Engineer: What makes this site hard to bind? It belongs to the KTSC domain-containing protein from Fructobacillus fructosus, and the binder is a nanobody.

Analyst: The surface is mixed. Small alanines, a glycine and serines lie close to two aromatic rings, while lysine, arginine and polar side chains line a neighboring stretch. A binder has to fill shallow greasy places without burying unpaired charge, and also answer the positive charge nearby.

Engineer: Here are the sequences. Residues are counted straight along each chain, not by an antibody scheme.
Target: MEWISMFSSNIDAAAFDDNDHSLYIRFKSGSVYQYPNTDKQIYHGLLNAGSKGSYHAAFIKNRTYIKIS
Starting nanobody: QVQLVETGGGLVQAGGSLRLSCVASGGTFRINNEGWFRQAPGKERDFVAGINVIGGKTYYQDSVKGRFTISRDNAKNTVYLQMNSLKPEDTAVYYCKAIARYLRDPNNNIDVWGRGTLVTVSS

Structure prediction before any mutation:
């Protein structure tokens, strides 16, 4: 699983684990969230979004999650 | 099974307008988030617009702000994308996307995609 850094006011990096089908987001605060059972196209959409905060609010924030840290 | 069906695509001249519709059906489910993506030839699927169903807050990719408007008719389980001032670079297959939960399984999100509708904007 590879972490990809992002230009965002709030998100530091994201990763996708093909083995567990989870999206992982690390915020600039240091918090890390796991979003299980997430379509990989959601991860690719985040990487390609011009406004990553808007994308996150639209398709990621309200998903079932596990706060890892 | 939750299904999404897009309609309203077609050929339009630059500067023109189209309205896309996406109807959700199939089973007993609740949609939490809905929106639109697009995929141009040779490109990855890109975010266009999104809406939180509860509260109605909307989100847009910067390149479409002021030209595209997302809205939802909750009674019809239908999301719309009004596309104005269309440009050739808006040419793509537009996909509806929903994040849903079956009422009997409220802890599991379901990612659902539509089949897509082609929008071609000619110069």
């Amino acid at each position: 699983m590879e972490w990809i850094s992002m230009f965002s006011s709030n998100i530091d990096a994201a990763a996708f684990d093909d083995n567990d089908h989870s999206l992982y987001i690390r915020f600039k605060s240091g918090s890390v969230y796991q979003y299980p059972n997430t379509d990989k196209q959601i991860y690719h959409g985040l990487l390609n979004a011009g406004s990553k905060g808007s994308y996150h609010a639209a398709f990621i924030k309200n998903r079932t999650y596990i706060k890892i840290s | 099974q939750v299904q999404l069906v897009e309609t309203g695509g077609g050929l339009v001249q630059a500067g023109g307008s189209l309205r896309l519709s996406c109807v959700a059906s199939g089973g007993t489910f609740r949609i939490n988030n809905e929106g639109w993506f697009r995929q141009a030839p040779g490109k990855e699927r890109d975010f266009v617009a999104g809406i939180n169903v509860i509260g109605g807050k909307t989100y847009y990719q910067d390149s479409v702000k002021g030209r595209f408007t997302i809205s939802r008719d909750n009674a019809k389980n239908t999301v719309y994308l009004q596309m104005n001032s269309l440009k050739p670079e808006d040419t793509a297959v537009y996909y509806c996307k929903a994040i849903a939960r079956y009422l009997r399984d409220p802890n599991n999100n379901i990612d659902v995609w539509g089949r897509g509708t082609l929008v071609t904007v000619s110069s």

Analyst: Structures here are modelled, and whether a mutation strengthens, weakens or leaves binding alone is likewise a computed judgment, not a measurement. The model cannot place the starting nanobody with confidence, so at first there are no contacts to reason from.

Engineer: Trial 1 is Y59K, in CDR2. It trades a large aromatic ring for a flexible, positively charged chain. How does it do?

Analyst: It underperforms the reference in silico, so Y59 stays. Neither version has a trustworthy placement, so the contacts cannot say why. One possible reason is charge: the target already has lysine and arginine in this region, and another positive group may be unwelcome.

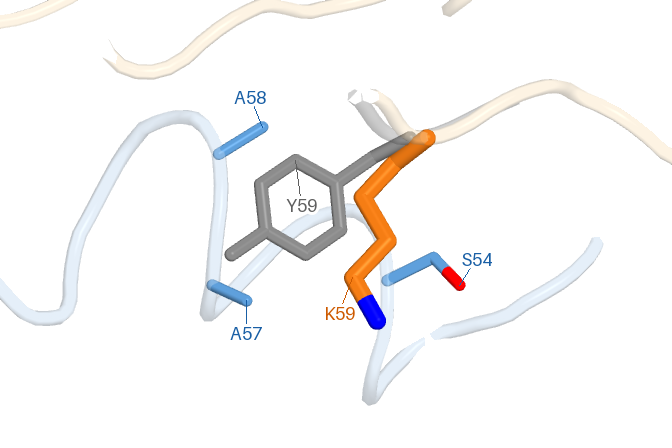
Close-up of Y59K with the old side chain in gray, the new one in orange and target residues S54, A57 and A58 in blue. Here and below, any dashes link polar atoms that lie close in one sampled model; the discussion ignores those that don't recur across predictions.

Engineer: Trial 2 combines G35S + G50L + N52S. G35 is in CDR1 and the other two are in CDR2. Two glycines gain side chains, and an asparagine shrinks to serine.

Analyst: Together they are computed to be unfavorable, and the reference is unchanged. None of the three positions has a dependable contact before or after, so the loss can't be assigned to any one of them. Added bulk at the glycines is a possible cause, but only a guess.

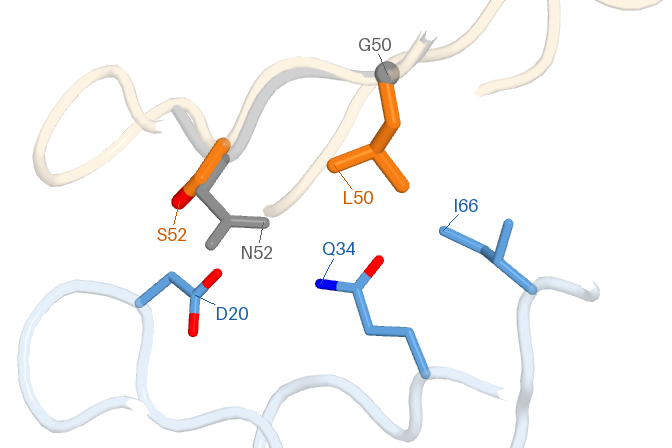
Close-up of G50L and N52S, with the old binder laid onto the new pose and target residues D20, Q34 and I66 drawn.

Engineer: Trial 3 is G50K + Y59K + I99Y. That puts two lysines in CDR2 and a tyrosine in place of an isoleucine in CDR3.

Analyst: This set is predicted to bind worse than the reference, which again stands. Y59K also lost when tried alone, so it may contribute here, but G50K and I99Y are not isolated. With no reliable placement on either side, the contacts offer no explanation.

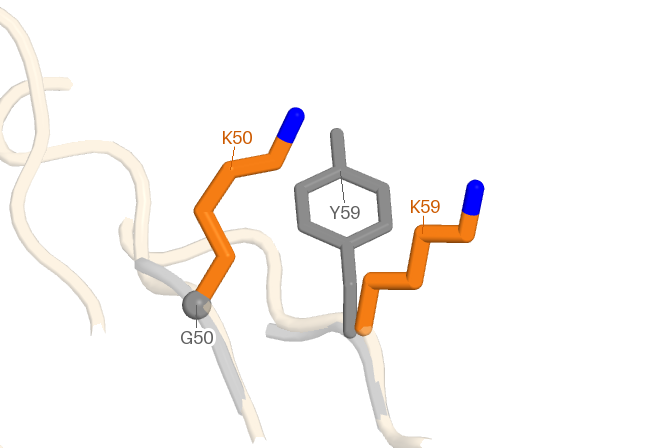
Close-up of Y59K and G50K, with the old binder laid onto the new pose and no target residue near enough to be drawn.

Engineer: Trial 4 is I99L, in CDR3. Both side chains are greasy and equal in size; only the branching differs.

Analyst: A predicted gain, and I99L joins the reference. The interface can now be read: L99 packs against the target's R63. Since size and polarity hardly change, the shape of the side chain is the likeliest reason, though the old contact is unknown and can't be compared.

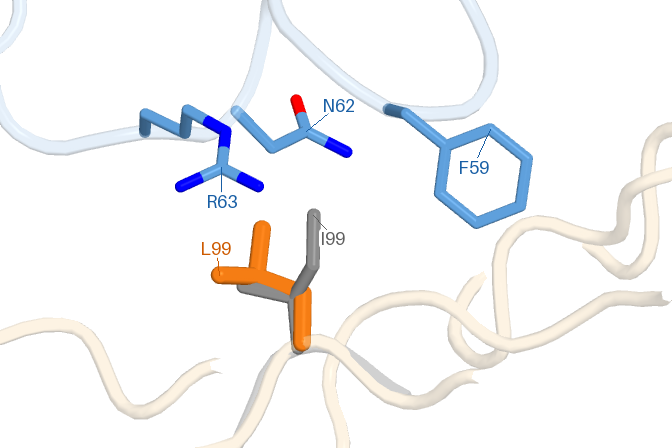
Close-up of I99L with target residues F59, N62 and R63 drawn.

Engineer: Trial 5 is D111E, also in CDR3. It keeps the negative charge and lengthens the side chain by one carbon. What does D111 do in the reference?

Analyst: The mutation is computed to be strongly unfavorable, and D111 is kept. In the reference, D111's side chain hydrogen-bonds to the backbone of the target's D39, packs against that residue and forms a salt bridge with R63. With glutamate, the confident placement disappears. Charge is conserved, so the extra length is the probable culprit.

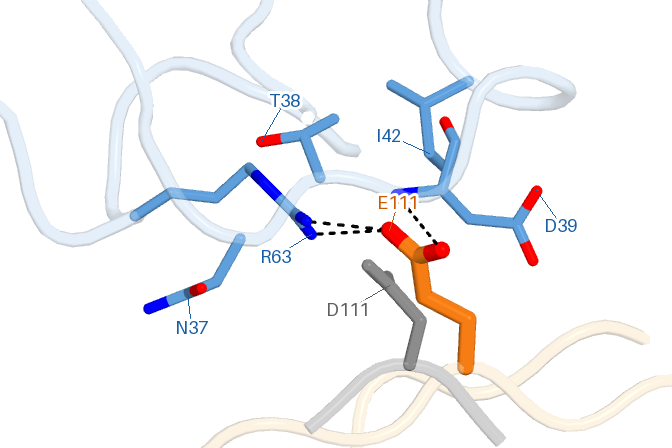
Close-up of D111E with target residues N37, T38, D39, I42 and R63 drawn.

Engineer: Trial 6 is N52L + L99V + R101I. N52 is in CDR2, and the other two are in CDR3. All three positions become aliphatic or stay so.

Analyst: The trio is predicted to be harmful, so none of it is carried forward. Before the change, N52 lightly contacts A57, A58 and N62, L99 packs on R63, and R101 hydrogen-bonds to T64 and, through its side chain, to the backbone of N62. Afterwards none of these can be placed reliably. Swapping polar groups for greasy ones beside polar target residues may cost something, but this trial cannot say which mutation matters.

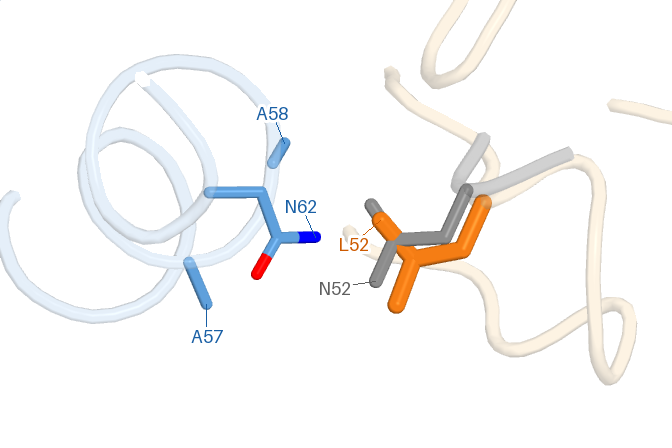
Close-up of N52L with target residues A57, A58 and N62 drawn.

Engineer: Trial 7 is Y59E, back in CDR2. The ring gives way to a negatively charged chain.

Analyst: A large predicted loss; Y59 remains. The tyrosine packs on S54, A57 and A58 of the target, and with glutamate no dependable arrangement is left. Lysine was unfavorable here too, so a charge of either sign seems ill suited to a spot lined by small, mostly nonpolar side chains.

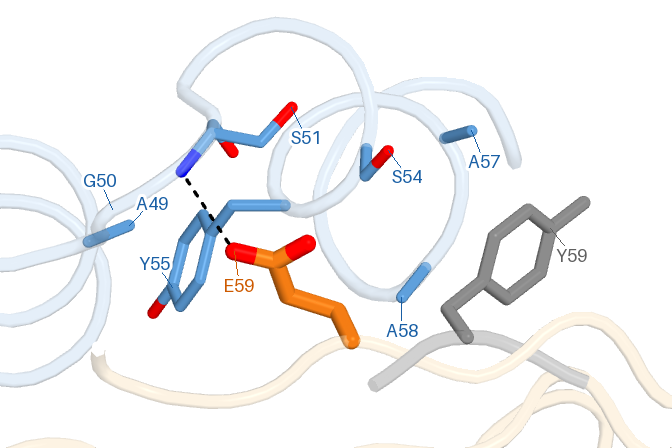
Close-up of Y59E with target residues A49, G50, S51, S54, Y55, A57 and A58 drawn.

Engineer: Trial 8 is N32M + R101S. In CDR1 a polar asparagine becomes a longer, greasy methionine; in CDR3 an arginine becomes a small serine.

Analyst: The pair outperforms the reference in silico, and both mutations are carried forward. The contacts do not explain it. R101 gives up its hydrogen bonds to N62 and T64, S101 makes no lasting contact, and position 32 has none before or after. Removing a positive charge near the target's own K61 and R63 might help, but the two mutations aren't separated.

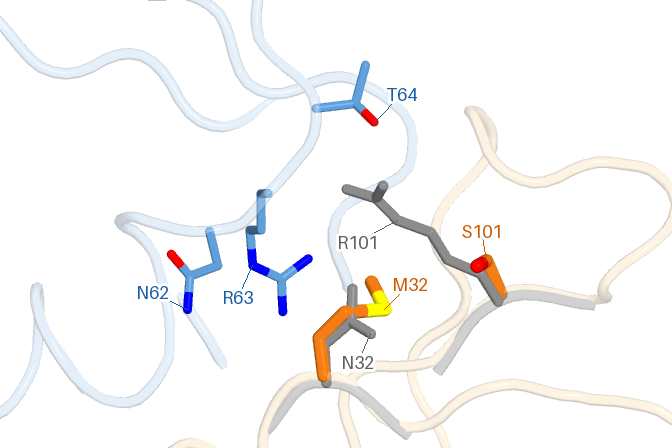
Close-up of R101S and N32M with target residues N62, R63 and T64 drawn.

Engineer: Trial 9 is N52V, which tests that CDR2 position alone. The polar amide becomes a compact greasy side chain.

Analyst: It is predicted to bind worse, so N52 stays. The asparagine lightly contacts A57, A58 and N62; valine keeps only faint contact with A57 and N62. The likely cost is the lost amide, which suits a polar neighbor such as N62 better than a hydrocarbon does.

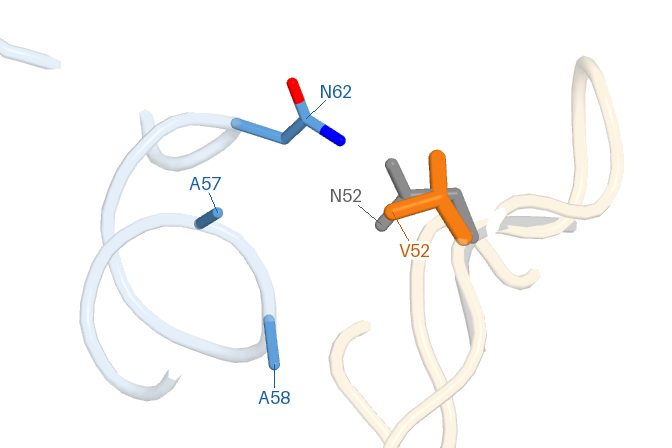
Close-up of N52V with target residues A57, A58 and N62 drawn.

Engineer: Trial 10 is Y59M + N107Y + D111Q. The first is in CDR2, the others in CDR3. Aspartate's charge goes, replaced by a longer neutral amide.

Analyst: This combination underperforms by a wide margin in the predictions, and the reference holds. It starts from Y59 packed on S54, A57 and A58, N107's backbone hydrogen-bonded to T64, and D111 bonded to D39 and paired with R63. No confident contact survives at any of the three. Losing the negative charge opposite R63 is a plausible contributor, since position 111 proved sensitive on its own, but the shares of Y59M and N107Y are unknown.

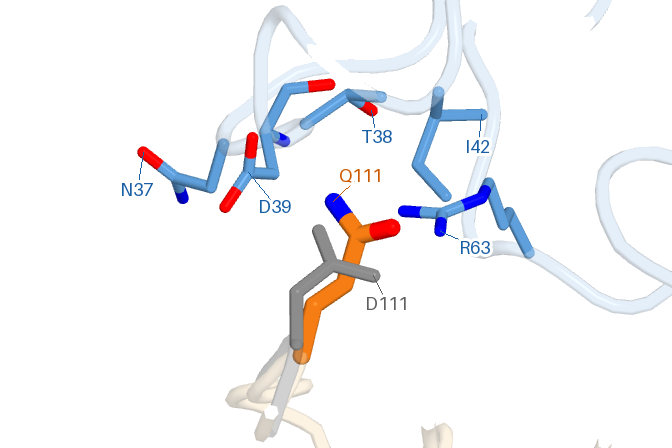
Close-up of D111Q, with the variant laid onto the earlier design's pose and target residues N37, T38, D39, I42 and R63 drawn.

Engineer: Trial 11 is L99E + N107H, both in CDR3. On charge alone, a glutamate could pair with R63.

Analyst: The two together are predicted to be badly harmful, and neither is kept. L99 packs on R63 in the reference, and N107's backbone bonds to T64; both contacts drop out of the confident picture. Opposite charge evidently doesn't guarantee a usable pairing. Perhaps the greasy contact is worth more at position 99, but N107H clouds that reading.

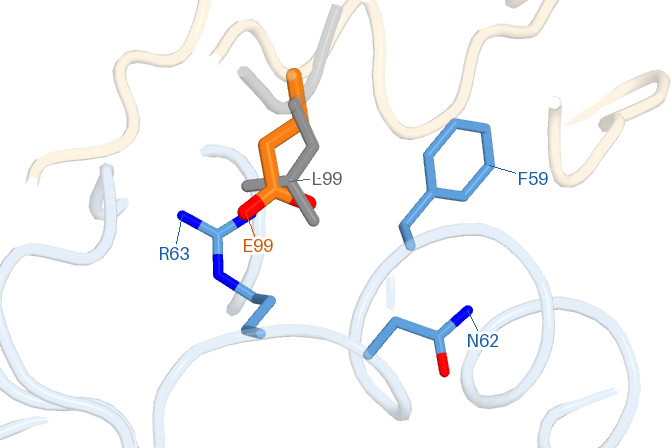
Close-up of L99E with target residues F59, N62 and R63 drawn.

Engineer: Trial 12 is Y59V. The CDR2 tyrosine becomes a much smaller, uncharged, greasy side chain.

Analyst: A large predicted gain, and V59 enters the reference. Tyrosine packed on S54, A57 and A58; valine packs on S54, Y55, A58 and F59. Nearby, the side chain of N33 gains a hydrogen bond to the backbone of F59 and packs on that residue. F37 moves its packing from Y55 to Q41, and F47 loses its contact with A58. A compact nonpolar group probably lets the binder settle closer to this mix of small and aromatic residues.

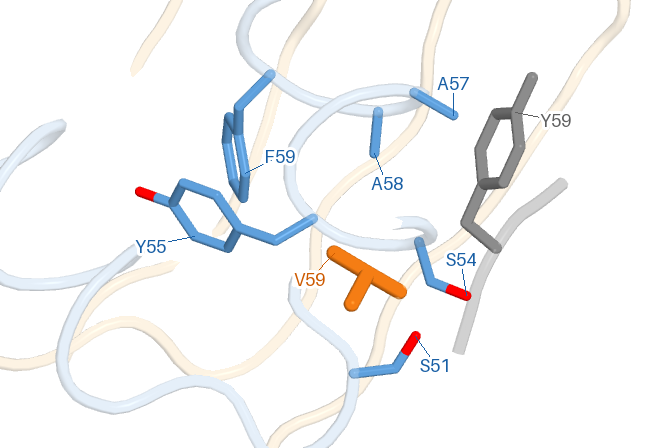
Close-up of Y59V with target residues S51, S54, Y55, A57, A58 and F59 drawn.

Engineer: Trial 13 is N107R, in CDR3. It adds length and positive charge.

Analyst: It is predicted to be harmless, with no real difference either way, and the reference keeps N107. The hydrogen bond to T64 persists because the binder's backbone makes it, not the side chain. That is probably why the swap matters so little.

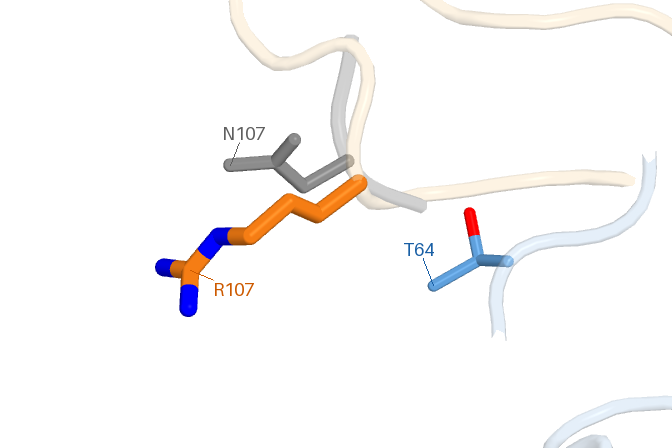
Close-up of N107R with target residue T64 drawn.

Engineer: Trial 14 is G55D + N107R + N109Q. G55 is in CDR2 and gains a negative charge; in CDR3, N109 gains one carbon, with N107R alongside.

Analyst: The set is predicted to be helpful, and all three mutations are carried forward. D55 forms a salt bridge with the target's K61, where glycine had no steady contact. N109 bonded to T64 and its backbone; Q109 keeps those bonds, reaches the backbone of N62 as well, and packs on R63 and T64. R107 retains its backbone bond and now packs on T64, while K57 loses its packing on A57. N107R alone was neutral, so the gain probably comes from the new charge pair, the longer amide or both, but the trial doesn't divide them.

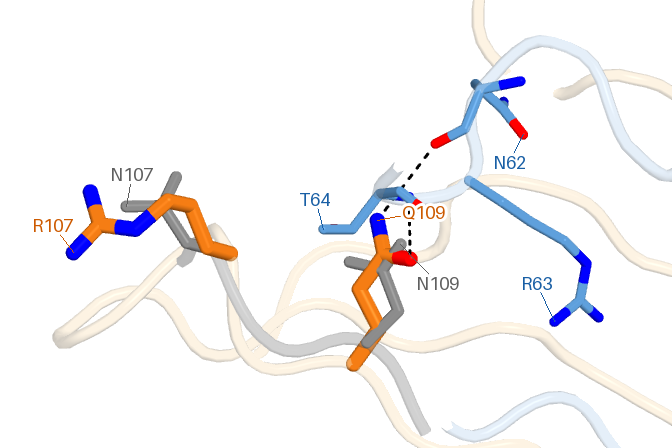
Close-up of N109Q and N107R with target residues N62, R63 and T64 drawn.

Engineer: Trial 15 is G35F, in CDR1. The smallest residue becomes a large aromatic one.

Analyst: It is computed to be far less favorable than the reference, so G35 stays. F35 does add packing on I42 and F59, where glycine only grazed F59. But M32 loses its backbone hydrogen bond to N62 and its packing there, and N33's side-chain bond shifts from the backbone of F59 to that of A58. N52 and K57 pick up contacts with A58. The ring's bulk probably disturbs an arrangement that worked better without it.

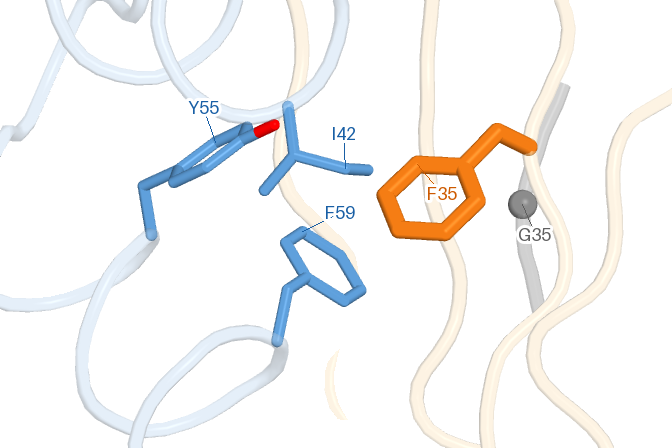
Close-up of G35F with target residues I42, Y55 and F59 drawn.

Engineer: Trial 16 is T58V, in CDR2. The shape is nearly the same, but a hydroxyl is replaced by a methyl.

Analyst: Predicted binding is essentially unchanged, and T58 is retained. Both side chains make the same slight contact with S54 and A58. With similar size and so little contact, there is probably not much for the mutation to alter.

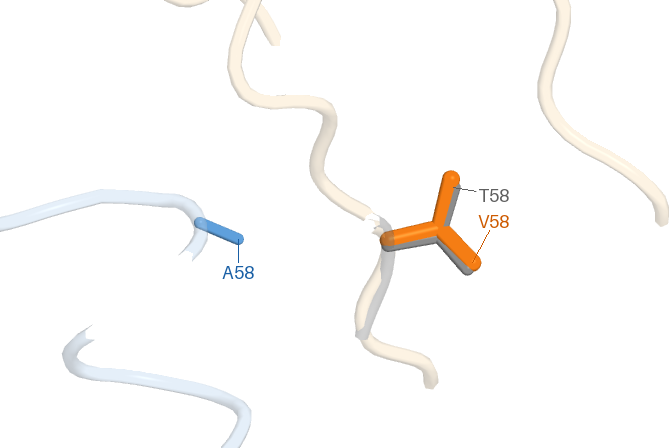
Close-up of T58V with target residue A58 drawn.

Engineer: Where does that leave the reference?

Analyst: The product of trial 14 is the best overall. It carries N32M, G55D, Y59V, I99L, R101S, N107R and N109Q, is predicted to bind far better than the starting nanobody, and has a confidently modelled interface.
Final nanobody: QVQLVETGGGLVQAGGSLRLSCVASGGTFRIMNEGWFRQAPGKERDFVAGINVIDGKTVYQDSVKGRFTISRDNAKNTVYLQMNSLKPEDTAVYYCKALASYLRDPRNQIDVWGRGTLVTVSS

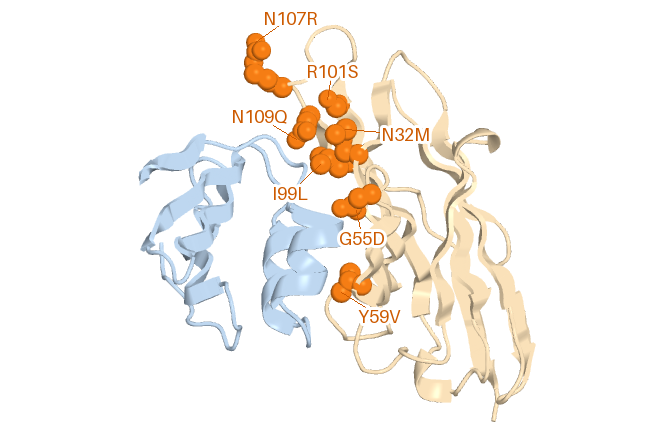
The whole final complex, with the target in pale blue, the binder in pale orange and the side chains that differ from the start as orange spheres.

Engineer: So what does this target want from a binder?

Analyst: The predictions favor a compact, greasy side chain at position 59, against S54, Y55, A58 and F59. Valine is far better than tyrosine there, and lysine and glutamate both lost to tyrosine. Position 111 calls for aspartate, which reaches D39 and R63; even glutamate is a large predicted loss. Leucine is favored over isoleucine at 99, packed on R63, while valine and glutamate appeared only in losing combinations. Asparagine suits 52, where valine alone did worse.

Position 35 should stay small: phenylalanine gained contacts and still lost heavily, so more packing is not automatically better. An acid at 55 facing K61 and a longer amide at 109 near N62, R63 and T64 look promising, but they were tested only together. The same caution covers methionine at 32 and serine at 101. Positions 58 and 107 tolerate the single swaps tried, and at 107 the backbone does the bonding.

Framework residues carry part of the interface too: F37 and F47 pack around F59, and W113 meets D39 and Q41. None of them was varied. As for what to avoid, the predictions speak against charge at 59 and bulk at 35. Extra positive charge near K61 and R63 also deserves caution, as K57 and K97 already sit close to those like charges, though neither lysine was tested.